Student: The target is the protein translation factor SUI1 homolog from the TACK group.

Target sequence: MGEVCSTCGLPNDLCVCGEIEKEQQRIRIRLETRKFNRSNTVVDGMEDKITKISDIAQKLKNFCACGGTSKNEQIMLQGDHRERVREFLIKKLGYPAENIEIQ

Starting binder: SSKKDILITAVKPFLALLKLRKKKIENDEKKKKQAKELQDMIDQLDKLLKEVEKKDEVDQDEFDEYKKQYDKVLKQYKDFRKKYADN

In silico complex, binder last:
């Protein structure tokens, strides 16, 4: 059976809590302008219930090959990575496309 | 039995998830194929749930077989999400 889910008590290989969470979240991806014509990609709408936002931030930093951090339930990446972030969330992490908005 | 209870507790929320997703798209004429694929997954889980509910007890061999059926549908759903990721 393996390790159990702390939310529903089922073995992790039977648990769909993460799939339910992804179906319910509304993710927003926006650009914030910095000094010297630099930009940050900001991702919000995620919650630290089942999926840790810091883990997603690390995966995004690796995928986009950029610096970044997670704070206040937001992920901030250096540069304009809005489309790559959307691609990763959908294709690699399985978020529904209709739940993601680039602003 | 404990194994029976585990199976029922796993299947019911997954069945609810599939039904919710189908309901979101069932009236969209452009997504009829998606709705049909979701309905097929729903039918498989509903059949599994009814079979498990009929049993007084589920032994390990039966549990392993039902888990294979559950895992098959879960894989179908994950493949479905990839297939229709762009709508």
């Amino acid at each position: 059976m393996g390790e159990v889910c702390s939310t529903c008590g089922l073995p992790n290989d039977l648990c769909v809590c993460g799939e339910i969470e992804k179906e319910q979240q509304r993710i927003r991806i926006r650009l914030e302008t910095r000094k010297f014509n630099r930009s940050n990609t900001v991702v919000d709408g995620m919650e630290d219930k089942i999926t840790k936002i810091s883990d997603i931030a690390q995966k995004l930093k690796n995928f986009c090959a950029c610096g970044g951090t997670s704070k206040n339930e937001q992920i901030m990446l250096q540069g304009d990575h809005r489309e790559r972030v959307r691609e990763f969330l959908i294709k690699k992490l399985g978020y529904p496309a209709e739940n993601i908005e680039i602003q | 039995s404990s194994k029976k209870d585990i199976l029922i507790t796993a299947v019911k929320p997954f069945l609810a998830l599939l039904k919710l997703r189908k309901k979101k798209i069932e009236n969209d004429e452009k997504k009829k194929k998606q709705a049909k694929e979701l309905q097929d997954m729903i039918d498989q889980l509903d059949k599994l749930l009814k079979e498990v509910e009929k049993k007084d007890e589920v032994d390990q061999d039966e549990f392993d077989e039902y888990k294979k059926q559950y895992d098959k549908v879960l894989k179908q759903y994950k493949d479905f999400r990839k297939k229709y990721a762009d709508n």

Tutor: Every structure and binding outcome here is computed, and nothing has been measured.

Student: The first mutant has L17→F, R21→W, F63→W and D71→V. Binder L17 rests against target E19, I20 and E23, and R21 forms salt bridges with E23 and E98. The other two graze target L14 and D13, respectively. Good idea or bad idea for binding?

Tutor: Bad idea; predicted binding drops sharply, and no reliable pose emerges. Bulky rings may crowd the interface while removing R21's charge pairing, but the four edits can't be separated.

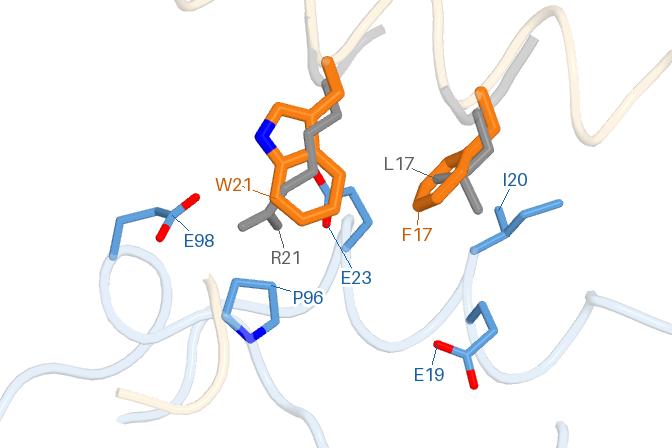
L17→F and R21→W laid onto the baseline pose near target E19, I20, E23 and E98, with old side chains gray, new ones orange and target residues blue. Throughout, dashed lines are the polar contacts of just the one model drawn; the text follows the consensus of the predictions, so the two can differ.

Student: Rate I6→Y, A10→Y, P13→V and N87→V for affinity. I6 and A10 brush target L10 and L14, P13 brushes V16 and I20, and N87 brushes A97 and E98.

Tutor: Strongly negative, most likely. The model can't place this binder with confidence. Light contact needn't mean spare room, and tyrosines may be too large here.

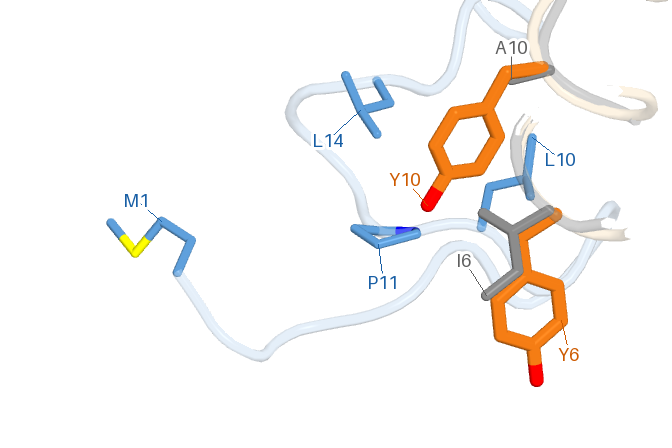
A10→Y and I6→Y beside target L10, P11 and L14.

Student: Does R21→T with Y70→F, L74→I and Y77→R outperform the baseline? Besides R21's salt bridges, Y70 lies against target L14 and hydrogen-bonds to its backbone. L74 skims D13 and V16, and Y77 skims E19 and E23.

Tutor: No, it is predicted to underperform, and its pose is uncertain. Threonine lacks arginine's charge and phenylalanine lacks tyrosine's hydroxyl, so lost polar anchors may be responsible.

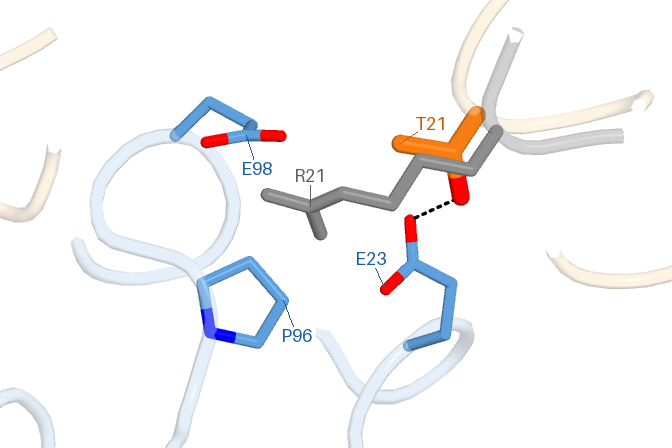
R21→T near target E23, P96 and E98.

Student: How would you describe the impact of I6→W, R21→K and L74→N? I6 grazes target L10, P11 and L14, R21 pairs with the two glutamates, and L74 grazes D13 and V16.

Tutor: Very negative, most likely, with no dependable pose. Lysine keeps the charge, so the cause could be its different shape, tryptophan's bulk or a polar asparagine replacing leucine.

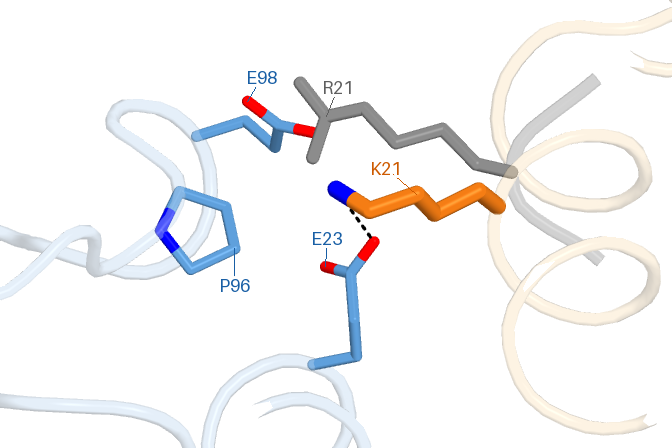
R21→K near target E23, P96 and E98.

Student: T9→L and Y77→F: good idea or bad? T9 sits against target L10, and Y77 lightly meets E19 and E23.

Tutor: Good idea; predicted affinity rises, and this becomes the baseline. The new residues only brush target L10 and E23. However, binder A10 now packs against target L14, K67 against D13, and R81 hydrogen-bonds to E19's backbone. The gain may come from better overall seating.

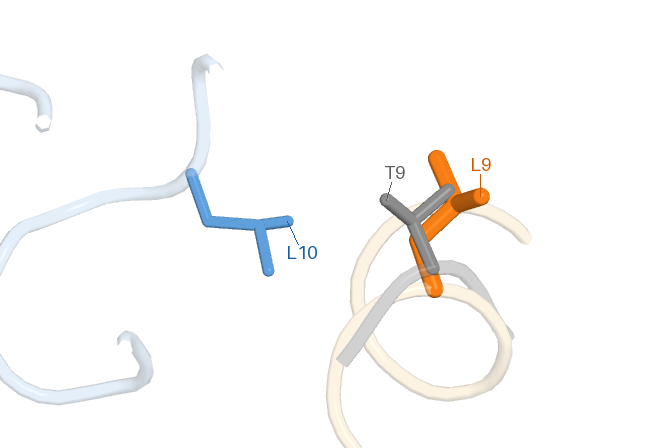
T9→L beside target L10.

Student: Rate L17→W, F77→E, R81→Q and A85→L. L17 covers target E19, I20 and E23, and F77 grazes E23. R81 pairs with both glutamates and bonds to E19's backbone, while A85 skims I90, K91 and A97.

Tutor: Strongly negative, most likely, without a trustworthy pose. Adding an acid and removing a base probably suits this acidic patch poorly, and tryptophan may not fit.

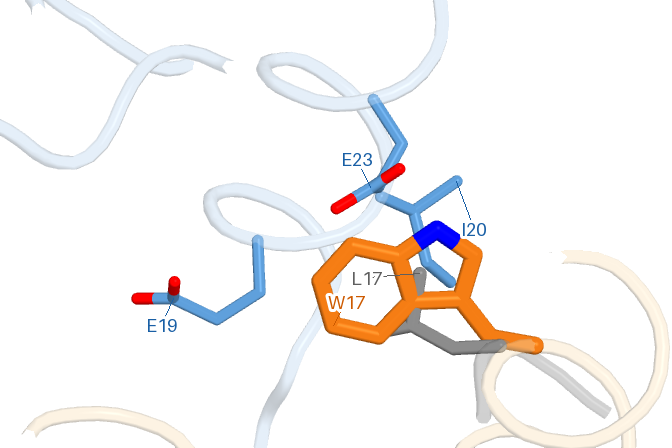
L17→W laid onto the baseline pose near target E19, I20 and E23.

Student: Does D71→L with D86→Q outperform the baseline? D71 brushes target D13, and D86 makes a salt bridge with K91.

Tutor: No, they are predicted to perform alike, so the baseline stays. L71 grazes target D13 and L14, and Q86 leans on K91 without the charge pair. Binder A10 and K67 lose their recent packing. The salt bridge seems dispensable, at least in this combination.

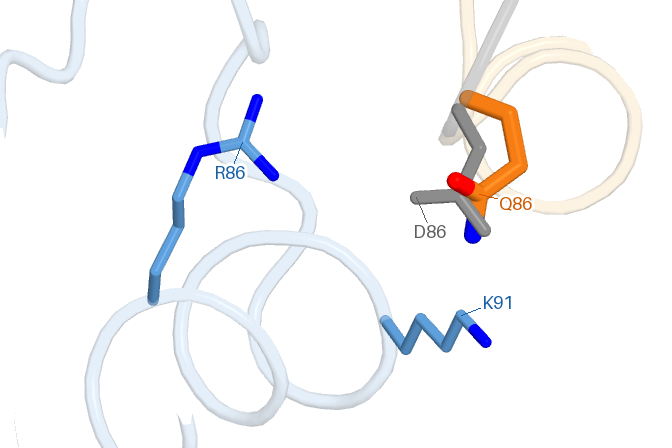
D86→Q near target R86 and K91.

Student: What is the impact of A10→K, P13→E and D86→N? A10 nestles against target L14, P13 skims V16 and I20, and D86 pairs with K91.

Tutor: Very negative, most likely, and no clear pose forms. Since a neutral residue at 86 was tolerated before, I suspect the two charges facing hydrophobic target residues.

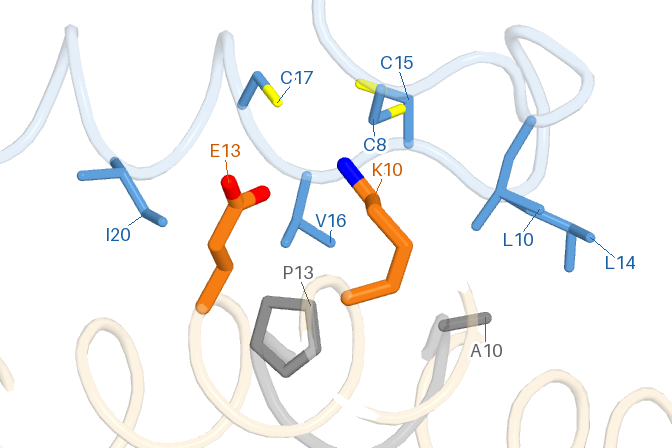
A10→K and P13→E among target L10, L14, V16 and I20.

Student: I6→F and L74→Q: good idea or bad? I6 lightly meets target L10, P11 and L14, and L74 grazes V16.

Tutor: Bad idea; predicted binding falls steeply, with no convincing pose. Every aromatic at 6 has now appeared in a poor mutant, suggesting limited room, though a polar residue at 74 could also be costly.

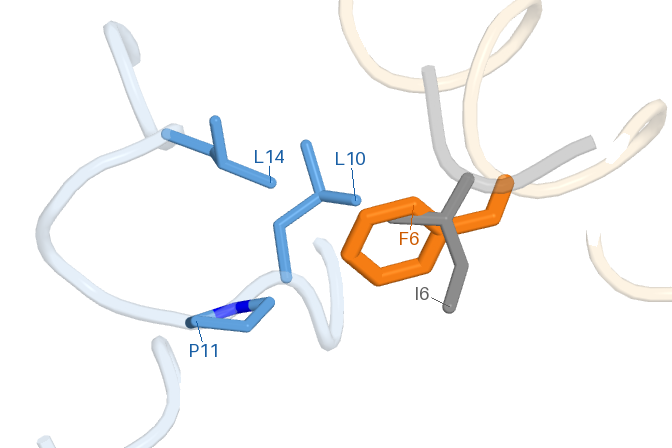
I6→F beside target L10, P11 and L14.

Student: Rate F14→V and L17→I. F14 presses on target V16, and L17 on E19, I20 and E23.

Tutor: Strongly negative, most likely. V14 still meets target V16, but I17 keeps only I20 and E23. Binder R21 and L74 gain packing on P96 and V16, while K24 loses its polar links to E23 and R81 its backbone bond to E19. Both new side chains branch near the backbone, which may alter how the helix sits.

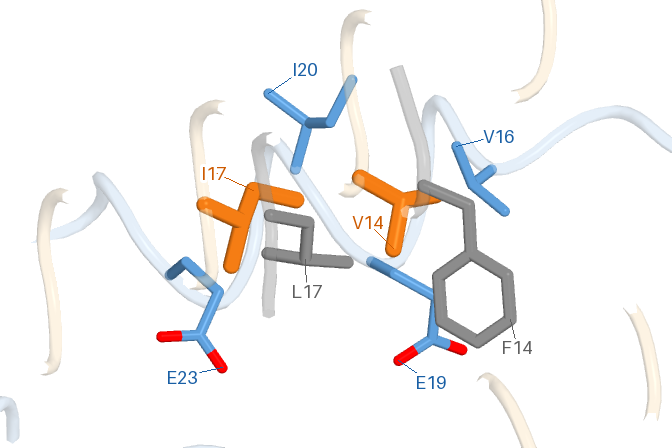
L17→I and F14→V near target V16, E19, I20 and E23.

Student: Does I6→V with P13→F, L17→N and R81→Y outperform the baseline? I6 brushes the target around L10, and P13 brushes V16 and I20. L17 covers E19, I20 and E23, and R81 pairs with those glutamates.

Tutor: No, it is predicted to underperform badly and has no reliable pose. Asparagine offers target I20 little hydrophobic surface, which is one plausible cause among several.

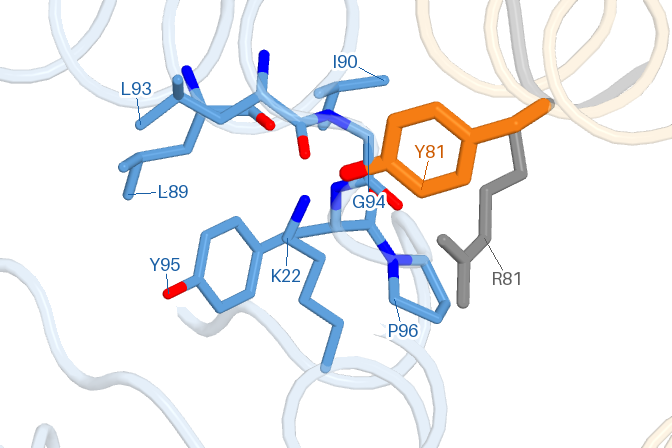
R81→Y laid onto the baseline pose near target K22, I90, G94 and Y95.

Student: How would you describe K3→L, P13→N and E26→K? K3 and E26 have no lasting target contact, and P13 skims V16 and I20.

Tutor: Positive, most likely, and all three join the baseline. L3 grazes target M1, N13 grazes C8, L10, V16 and I20, and K26 stays clear. Binder A10, L17 and L20 gain packing on target L10, V16 and Q24, respectively, while F14 loosens from V16. Removing proline may let the helix settle, although other replacements at 13 came in poor mutants, so that can't be the whole explanation.

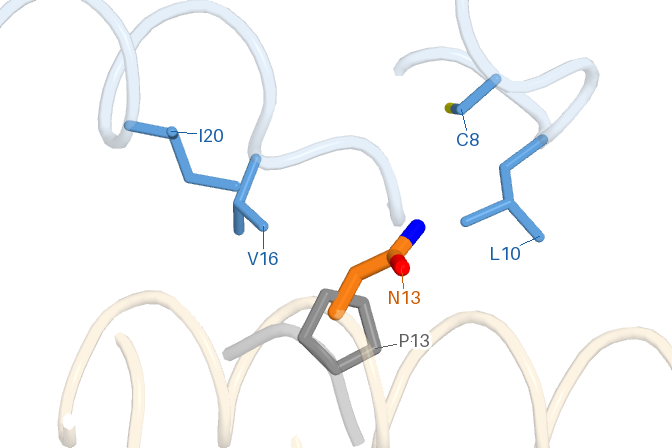
P13→N near target C8, L10, V16 and I20.

Student: F14→I, L17→F, R21→H and A85→S: good idea or bad? F14 brushes target V16, and L17 spans V16, E19, I20 and E23. R21 packs and pairs with E23, and A85 skims I90 and A97.

Tutor: Bad idea; predicted binding drops sharply and the pose becomes uncertain. A ring at 17 may crowd its site, and short, mostly neutral histidine is probably a poor partner for E23.

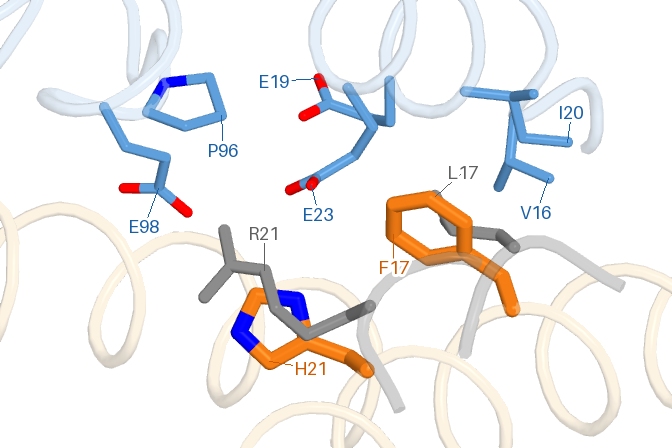
L17→F and R21→H near target V16, E19, I20, E23 and E98.

Student: Rate L9→A, R21→Q and A85→R. L9 rests on target L10, R21 has its salt bridge to E23, and A85 grazes I90 and A97.

Tutor: Strongly negative, most likely. A9 still meets target L10, R85 packs on I90, and Q21 lies against E23 with a hydrogen bond replacing the salt bridge. Binder A10 loses its packing on L10, and R81 its backbone bond to E19. The missing charge at 21 may matter, but the other edits could too.

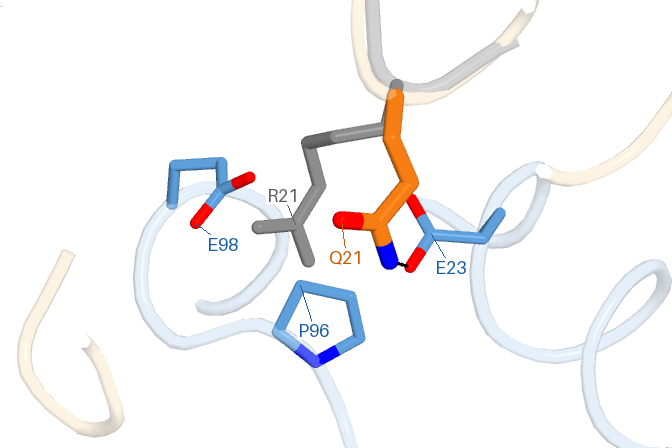
R21→Q near target E23, P96 and E98.

Student: Does F14→L with K24→L, R81→K and Y84→F outperform the baseline? F14 brushes target V16, and K24 has packing, a salt bridge and a backbone bond with E23. R81 pairs with E19 and E23, and Y84 has no regular contact.

Tutor: Yes, it is predicted to outperform, and it becomes the baseline. L24 lies against target P96, E98 and N99, K81 meets G94, L14 still brushes V16, and F84 stays clear. Binder L20 gains E23, and R21 gains P96 and a bond to G94's backbone, while F63 loosens from target L14. Broader packing on this loop may outweigh the lost salt bridges.

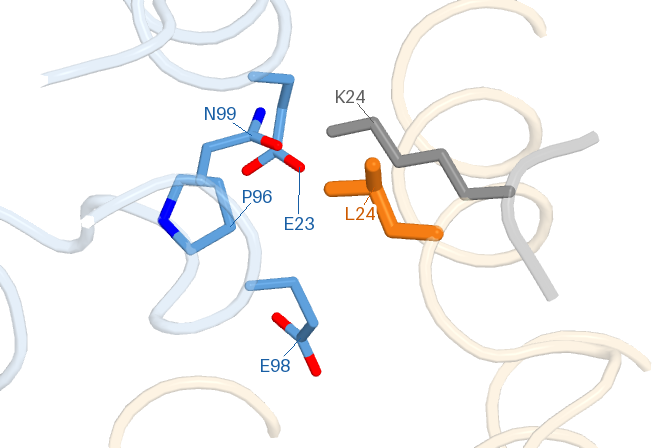
K24→L near target E23, P96, E98 and N99.

Student: What is the impact of L14→V, L17→K, L20→H and L24→A? Binder L14 grazes target V16, and L17 spans V16, E19, I20 and E23. L20 covers E23 and Q24, and L24 covers P96, E98 and N99.

Tutor: Very negative, most likely, with no dependable pose. Replacing four leucines probably strips away too much packing, even with acids near the new lysine.

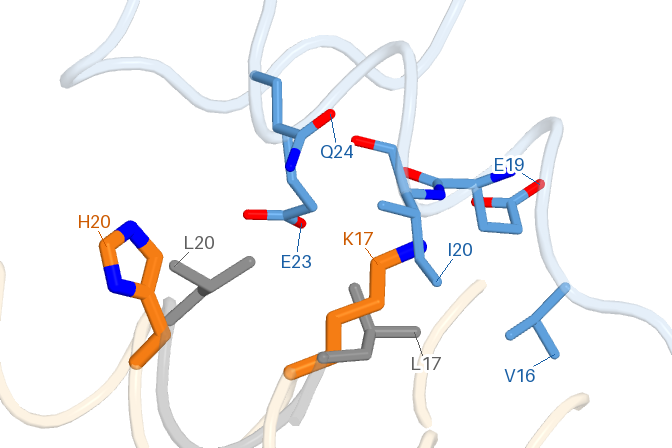
L17→K and L20→H near target V16, E19, I20, E23 and Q24.

Student: F63→Y and Q76→E: good idea or bad? F63 skims target L14, and Q76 has no lasting contact.

Tutor: Neither, really. Predicted binding holds steady, and the baseline stays. Y63 skims target L14 too, and E76 stays clear, so both seem peripheral.

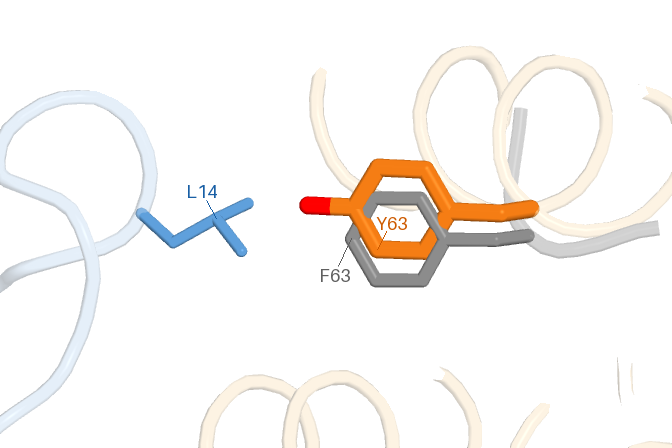
F63→Y beside target L14.

Student: Rate A10→T, L24→I, F63→Y and D86→F. A10 fits against target L10 and L14, and L24 against P96, E98 and N99. F63 grazes L14, and D86 pairs with K91.

Tutor: Negative, most likely. T10 loses target L10, and I24 loses N99. Y63 still grazes L14, while F86 trades the salt bridge for packing on E87, I90 and K91. Binder L17 loses V16, K67 its salt bridge to D13, and Y70 its backbone bond to L14. Since F63→Y seemed harmless before, I suspect the other edits, perhaps the branching at 10 and 24.

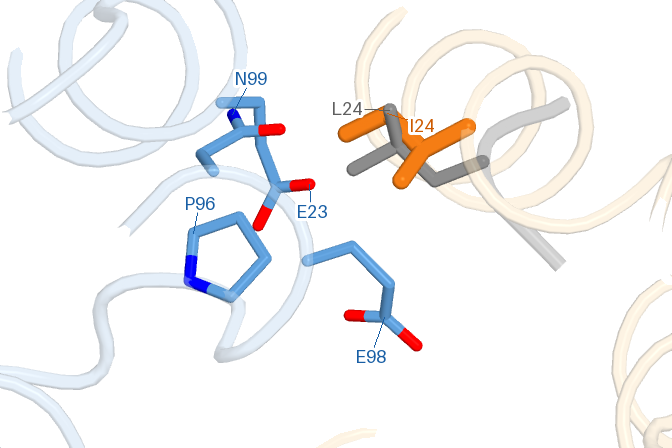
L24→I near target E23, P96, E98 and N99.

Student: Which design is best overall?

Tutor: The one carrying K3→L, T9→L, P13→N, F14→L, K24→L, E26→K, Y77→F, R81→K and Y84→F. It is predicted to bind far better than the start, with a confidently modelled interface.

Final binder: SSLKDILILAVKNLLALLKLRKKLIKNDEKKKKQAKELQDMIDQLDKLLKEVEKKDEVDQDEFDEYKKQYDKVLKQFKDFKKKFADN

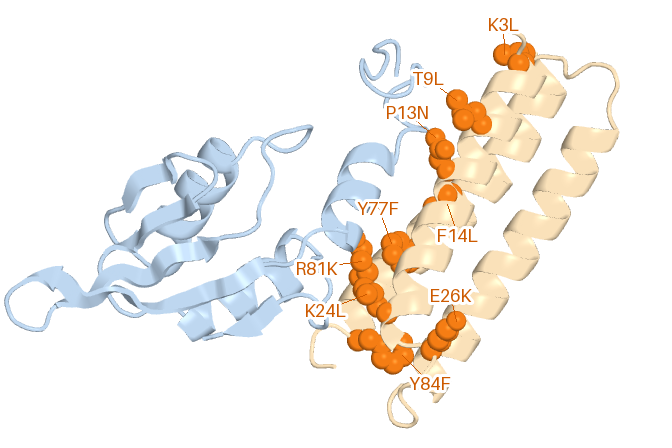
The whole final complex, with the target pale blue, the binder pale orange and the side chains that differ from the start as orange spheres.

Student: What does this target want from a binder?

Tutor: The predictions favor a snug, mostly aliphatic helix face. Binder I6, L9 and a small A10 cover target L10, with A10 also meeting L14. Leucines at 17 and 20 cover the target helix from V16 to Q24, and leucine at 24 reaches P96, E98 and N99.

They also favor a few polar anchors: binder R21 for target E23 and the G94 backbone, K31 for E98, K67 for D13, and Y70 for the L14 backbone. Binder D86 pairs with K91 but seems more negotiable.

They disfavor aromatics at binder positions 6, 10 and 17, charges at 10 and 13, polar residues at 74, and replacing L17 or R21. Each of these was changed alongside other residues, so the advice rests on patterns rather than isolated effects.